Substitutions in a minibinder against a DUF3168 domain-containing protein

The target is a DUF3168 domain-containing protein from Methanosarcinaceae.

Target sequence: MTSVHGALRNLLLQDSSVADLISDRIYPLRLPLDCQMPAISIHKISNPIDHVTGFATPRYQFSCWSGTYAQVQQLSDAVIECLNRYKGVADGNPIKQIAYLDSHDAIEDGSGIFHIPIDFKIIHMR

Starting binder sequence: DSHSDLSSGVSKDVKEKIEKIVKKVNENNIEETVKEVKKLIKENPNIKKRDIVVAFLETFLDLHHFDEGNNGAEIFFKLLRQATKIVKAQ

All structures and binding outcomes described here are computational predictions, not experimental measurements.

Variant 1. p.Asp62Glu/p.Leu63Phe/p.Phe76Arg was strongly disfavored by the calculation relative to the starting binder, and yielded no reliable complex. In helix 3, Asp62 had hydrogen-bonded through its backbone to target Lys87, which Leu63 only grazed. Phe76, in helix 4, had rested on target Phe55 and Ile123. A charge on that hydrophobic patch was plausibly costly, although it was not tested alone.

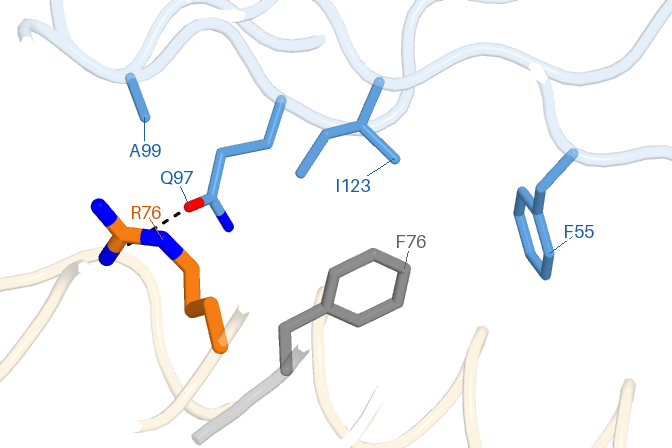
Binder p.Phe76Arg with target Phe55, Gln97, Ala99 and Ile123, showing the old side chain in gray, the new in orange and target residues in blue. Here and below, any dashes link polar atoms that lie close in one sampled model; only those that persist from model to model count as bonds in the text.

Variant 2. p.Arg50Gln/p.Leu63Arg/p.Phe66Leu was predicted to bind much more tightly and became the parent sequence. Gln50, in helix 3, still hydrogen-bonded to the backbone of target Val52, but no longer to Thr53; Arg63 made no lasting contact. Leu66, in the loop between helices 3 and 4, preserved the contacts with target Gln97, Ala99 and Ile123. Phe76 left target Phe55, but the loop gained ground: His65 packed against target Arg85, Glu68 formed a salt bridge with it, and Asp67 hydrogen-bonded to target Asn84.

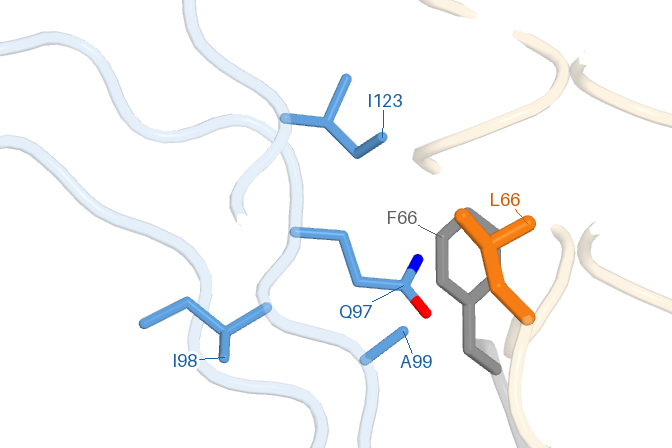
Binder p.Phe66Leu with target Gln97, Ile98, Ala99 and Ile123.

Variant 3. p.Val53Ile/p.Phe77Tyr/p.Leu80Arg was predicted to be highly damaging. Binder position 53 remained marginal. In helix 4, Phe77 had packed against target Thr57, Lys121 and Ile123, whereas tyrosine merely brushed Thr57 and Lys121. Arg80 gained a salt bridge to target Asp50 but gave up leucine's packing on target Thr53. Lost packing may have outweighed the new charge pair.

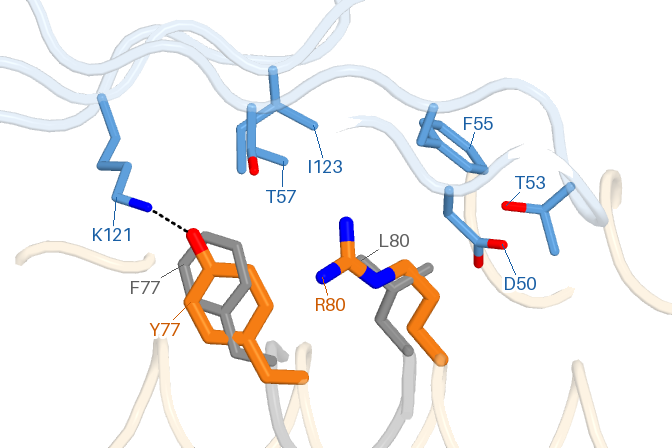
Binder p.Leu80Arg/p.Phe77Tyr with target Asp50, Thr53, Phe55, Thr57, Lys121 and Ile123.

Variant 4. p.Phe77Leu/p.Leu80Lys/p.Ile86Leu was predicted to be tolerated, without displacing the parent sequence. Leu77 reached only target Thr57, while Lys80 paired with target Asp50 and lay against Phe55. Binder position 86 stayed off the interface. Neither a ring at 77 nor an uncharged residue at 80 therefore seemed essential, although gains and losses could have canceled.

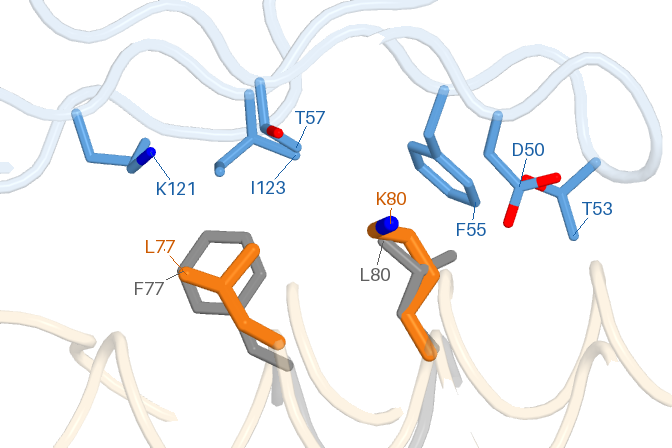
Binder p.Leu80Lys/p.Phe77Leu with target Asp50, Thr53, Phe55, Thr57, Lys121 and Ile123.

Variant 5. The calculation disfavored p.Gln50Asp/p.Glu58Arg/p.Ala83Gln. Glu58, in helix 3, had formed a salt bridge with target Lys96; arginine put like charges together there, a likely liability. Binder Asp50 lost the hydrogen bond to target Val52, and Gln83 made no stable contact. The loop gained contacts with target Tyr100 but lost Glu68's salt bridge to target Arg85.

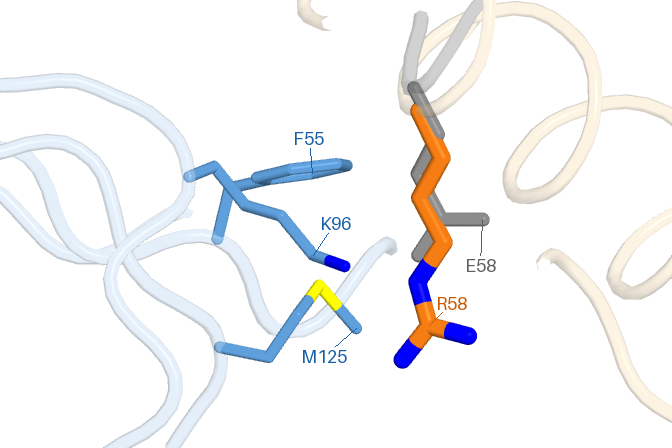
Binder p.Glu58Arg with target Phe55, Lys96 and Met125.

Variant 6. p.Val53Leu/p.Leu66Asp/p.Leu80Ala was predicted to bind far more weakly, with no dependable placement on the target. Val53 had contributed little contact, but Leu66 had covered target Ala99 and Ile123, and Leu80 had packed against target Asp50 and Thr53. Replacing these leucines with a carboxylate and a methyl group probably removed important hydrophobic packing.

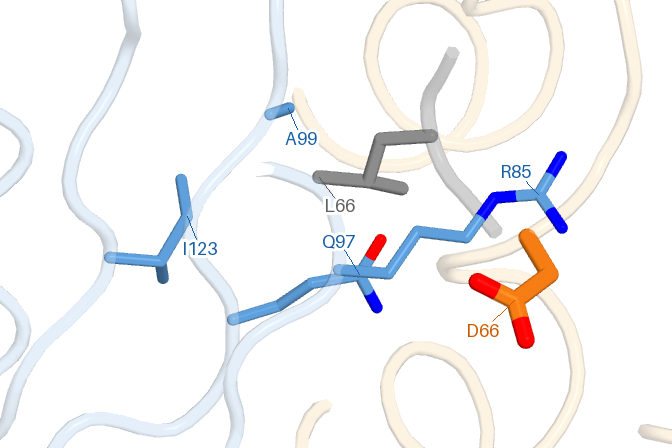
Binder p.Leu66Asp, laid onto the parent sequence's pose, with target Arg85, Gln97, Ala99 and Ile123.

Variant 7. p.Ser4Glu was neutral in the calculation and was not retained. Neither side chain engaged the target from this loop near the binder's N terminus.

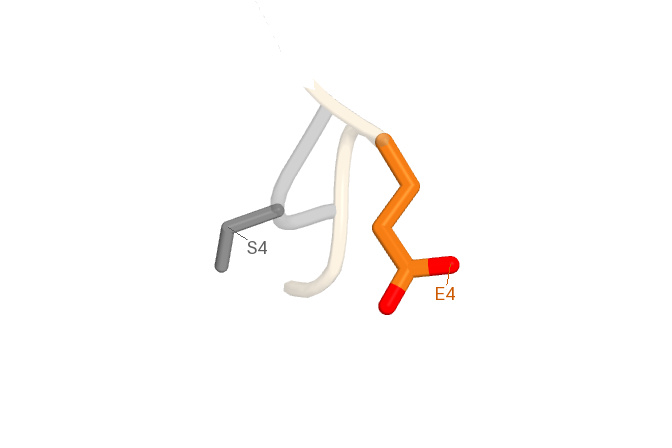
Binder p.Ser4Glu, with no target residue near enough to draw.

Variant 8. p.Gln50Met/p.Leu61Phe/p.Leu66Phe was heavily disfavored by the calculation, which found no convincing binding mode. Leu61, in helix 3, had nestled against target Phe55, Lys96 and Ile123, the last shared with Leu66. Bulkier rings may have crowded this region, and methionine lacked the amide with which Gln50 could bond to target Val52.

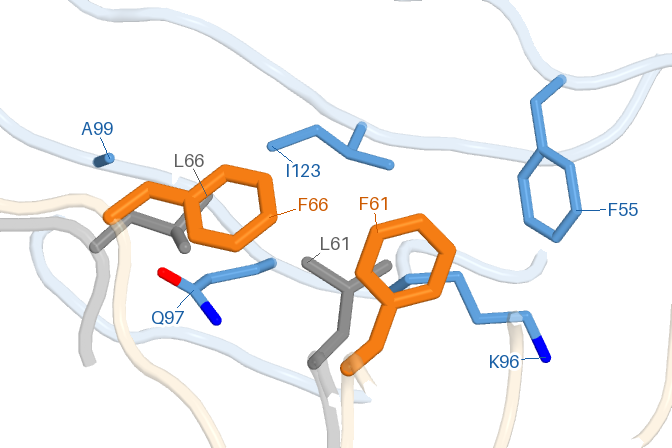
Binder p.Leu61Phe/p.Leu66Phe with target Phe55, Lys96, Gln97, Ala99 and Ile123.

Variant 9. Weaker binding was predicted for p.Val54Tyr. Valine, in helix 3, had packed against target Thr53. Tyrosine instead reached target Phe55 and Met125 and hydrogen-bonded to Lys96, while binder Glu58 lost its packing on that lysine. The larger ring apparently gained its contacts at the expense of better ones.

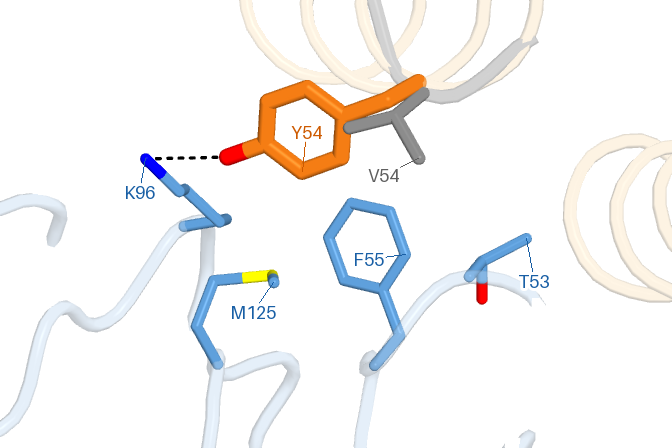
Binder p.Val54Tyr with target Thr53, Phe55, Lys96 and Met125.

Variant 10. p.Phe77Trp was predicted to be damaging. Tryptophan touched target Thr57, Lys121 and Ile123 just as phenylalanine had, so the contacts did not explain the decline.

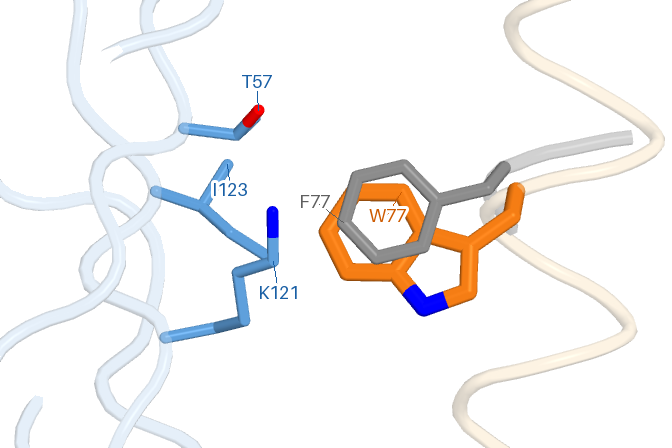
Binder p.Phe77Trp with target Thr57, Lys121 and Ile123.

Variant 11. p.His65Tyr left predicted binding essentially unchanged and was not kept. Tyrosine maintained the loop's packing against target Arg85, although Leu61 lost its packing on target Ile123 and Leu66 its packing on target Gln97.

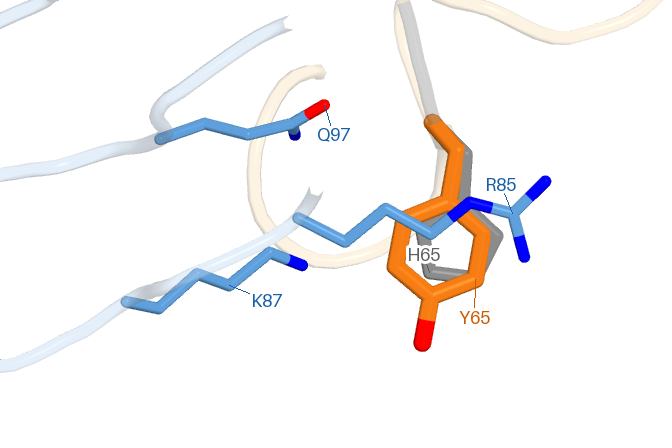
Binder p.His65Tyr with target Arg85, Lys87 and Gln97.

Variant 12. p.Phe77Asp was favored by the calculation and became the parent sequence. Aspartate exchanged the ring's packing for a salt bridge with target Lys121, suggesting that charge pairing suited this site better than bulk. Binder Ala73 also settled against that lysine, and Asp67 against target Tyr100. At target Lys87, an Asp62 salt bridge replaced backbone hydrogen bonds from Leu61 and Asp62, but the same exchange had occurred in disfavored variants 3 and 9.

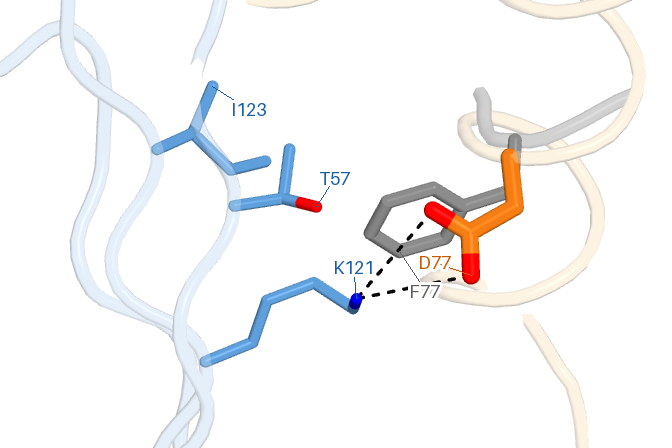
Binder p.Phe77Asp with target Thr57, Lys121 and Ile123.

Variant 13. p.Gln50Arg/p.His65Ser/p.Leu66Phe was predicted to bind much more weakly. Arg50 regained the hydrogen bond to the backbone of target Thr53, Ser65 still touched target Arg85, and Phe66 kept leucine's partners. However, Asp67 lost its hold on target Asn84, and Asp62 its salt bridge to target Lys87.

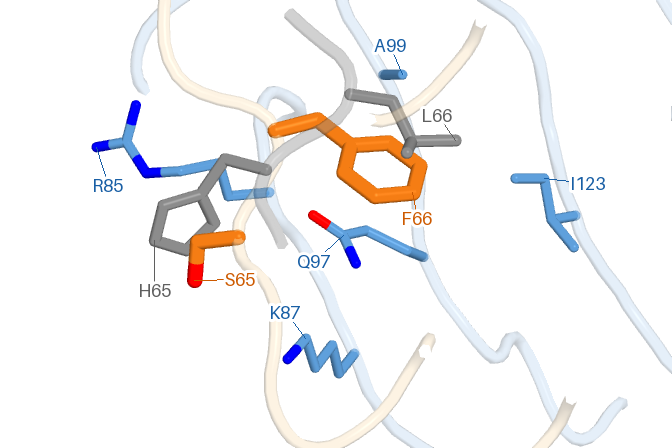
Binder p.Leu66Phe/p.His65Ser with target Arg85, Lys87, Gln97, Ala99 and Ile123.

Variant 14. p.Leu66Phe alone was predicted to be severely damaging. The ring still met target Gln97, Ala99 and Ile123, yet the same losses at target Asn84 and Lys87 followed. This substitution was thus sufficient for a large decline, and its reverse probably contributed much of variant 2's gain. Leucine may have let the neighboring loop residues seat better.

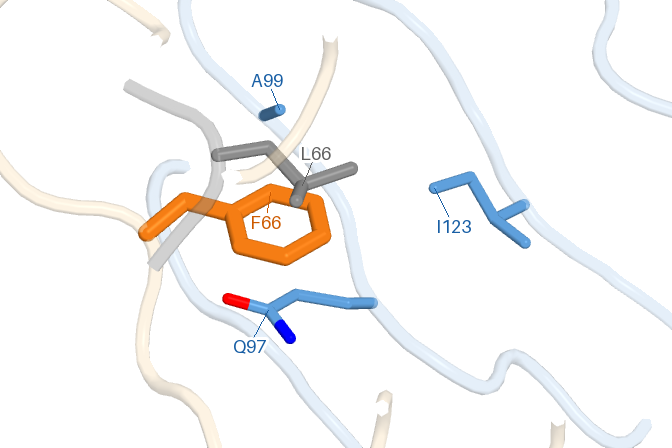
Binder p.Leu66Phe with target Gln97, Ala99 and Ile123.

Variant 15. p.Val87Arg was disfavored by the calculation. Near the end of helix 4, arginine kept valine's packing on target Val52 and added a hydrogen bond to its backbone, but binder Val54 lost target Thr53. The long side chain may have disturbed the fit around this target loop.

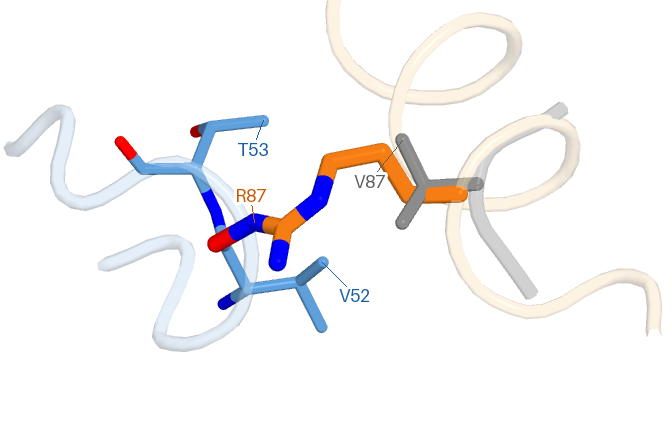
Binder p.Val87Arg with target Val52 and Thr53.

Variant 16. p.Gln50Arg was predicted to be tolerated, and the parent sequence stood. Arginine bonded to the backbone of target Thr53 as well as Val52, without evident benefit.

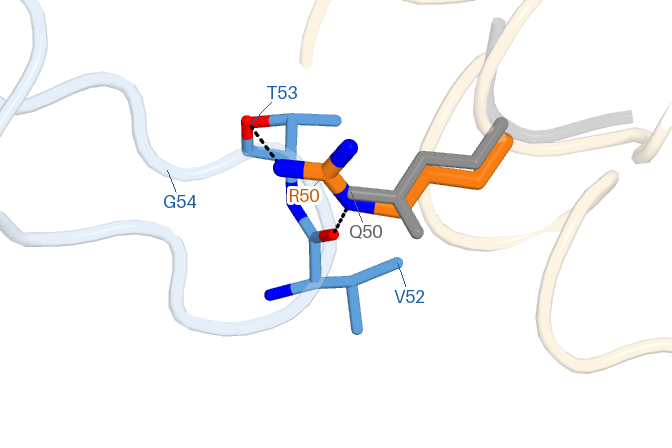
Binder p.Gln50Arg with target Val52, Thr53 and Gly54.

Variant 17. p.His65Gln was predicted to bind more weakly. Glutamine still packed against target Arg85, but Leu66 lost target Ile123, and backbone hydrogen bonds replaced the Asp62 salt bridge at target Lys87. Since tyrosine had been tolerated earlier, a ring beside Arg85 may have helped position the loop.

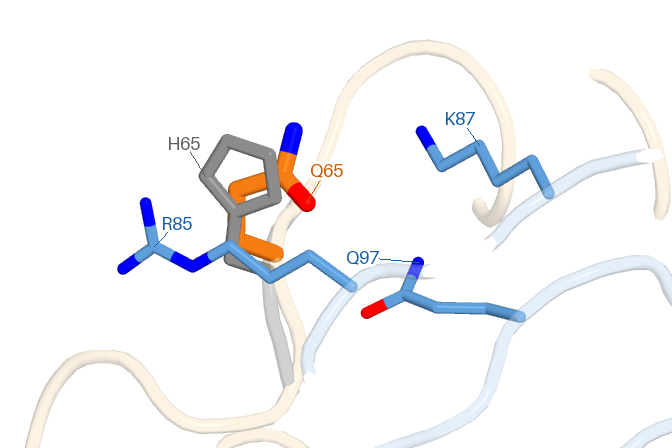
Binder p.His65Gln with target Arg85, Lys87 and Gln97.

The best design was variant 12, carrying p.Arg50Gln/p.Leu63Arg/p.Phe66Leu/p.Phe77Asp. It was predicted to bind far more tightly than the starting binder, through a confidently modelled interface.

Final binder sequence: DSHSDLSSGVSKDVKEKIEKIVKKVNENNIEETVKEVKKLIKENPNIKKQDIVVAFLETFLDRHHLDEGNNGAEIFDKLLRQATKIVKAQ

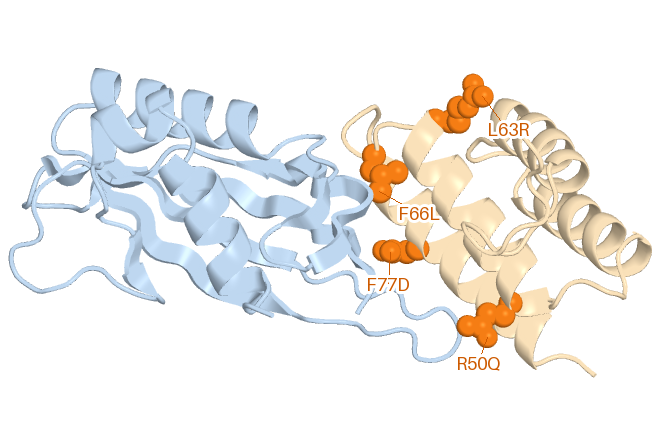
The final complex, with the target pale blue, the binder pale orange and side chains differing from the start as orange spheres.

The predictions favored a hydrophobic center, with binder Leu57, Leu61, Leu66, Phe76 and Leu80 covering target Phe55, Ala99 and Ile123, and the binder's backbone hydrogen-bonding to target Gln97. Leucine over phenylalanine at 66 was the clearest preference. Around this center, acidic binder residues met the target's positive charges: Glu58 at Lys96, Asp62 at Lys87, Asp67 and Glu68 at Arg85, and Asp77 at Lys121, the only one of these acids introduced by a substitution. Binder position 65 appeared to prefer histidine or tyrosine. The target loop bearing Val52 and Thr53 suited compact valines at binder positions 54 and 87 and a hydrogen-bond donor, glutamine or arginine, at 50.

The calculations argued against Phe66, Trp77, Tyr54, Arg87 and Gln65 in the binder. Less certainly, because these were tested only in combination, they discouraged charges at 66 or 76, a ring at 61 and arginine facing target Lys96.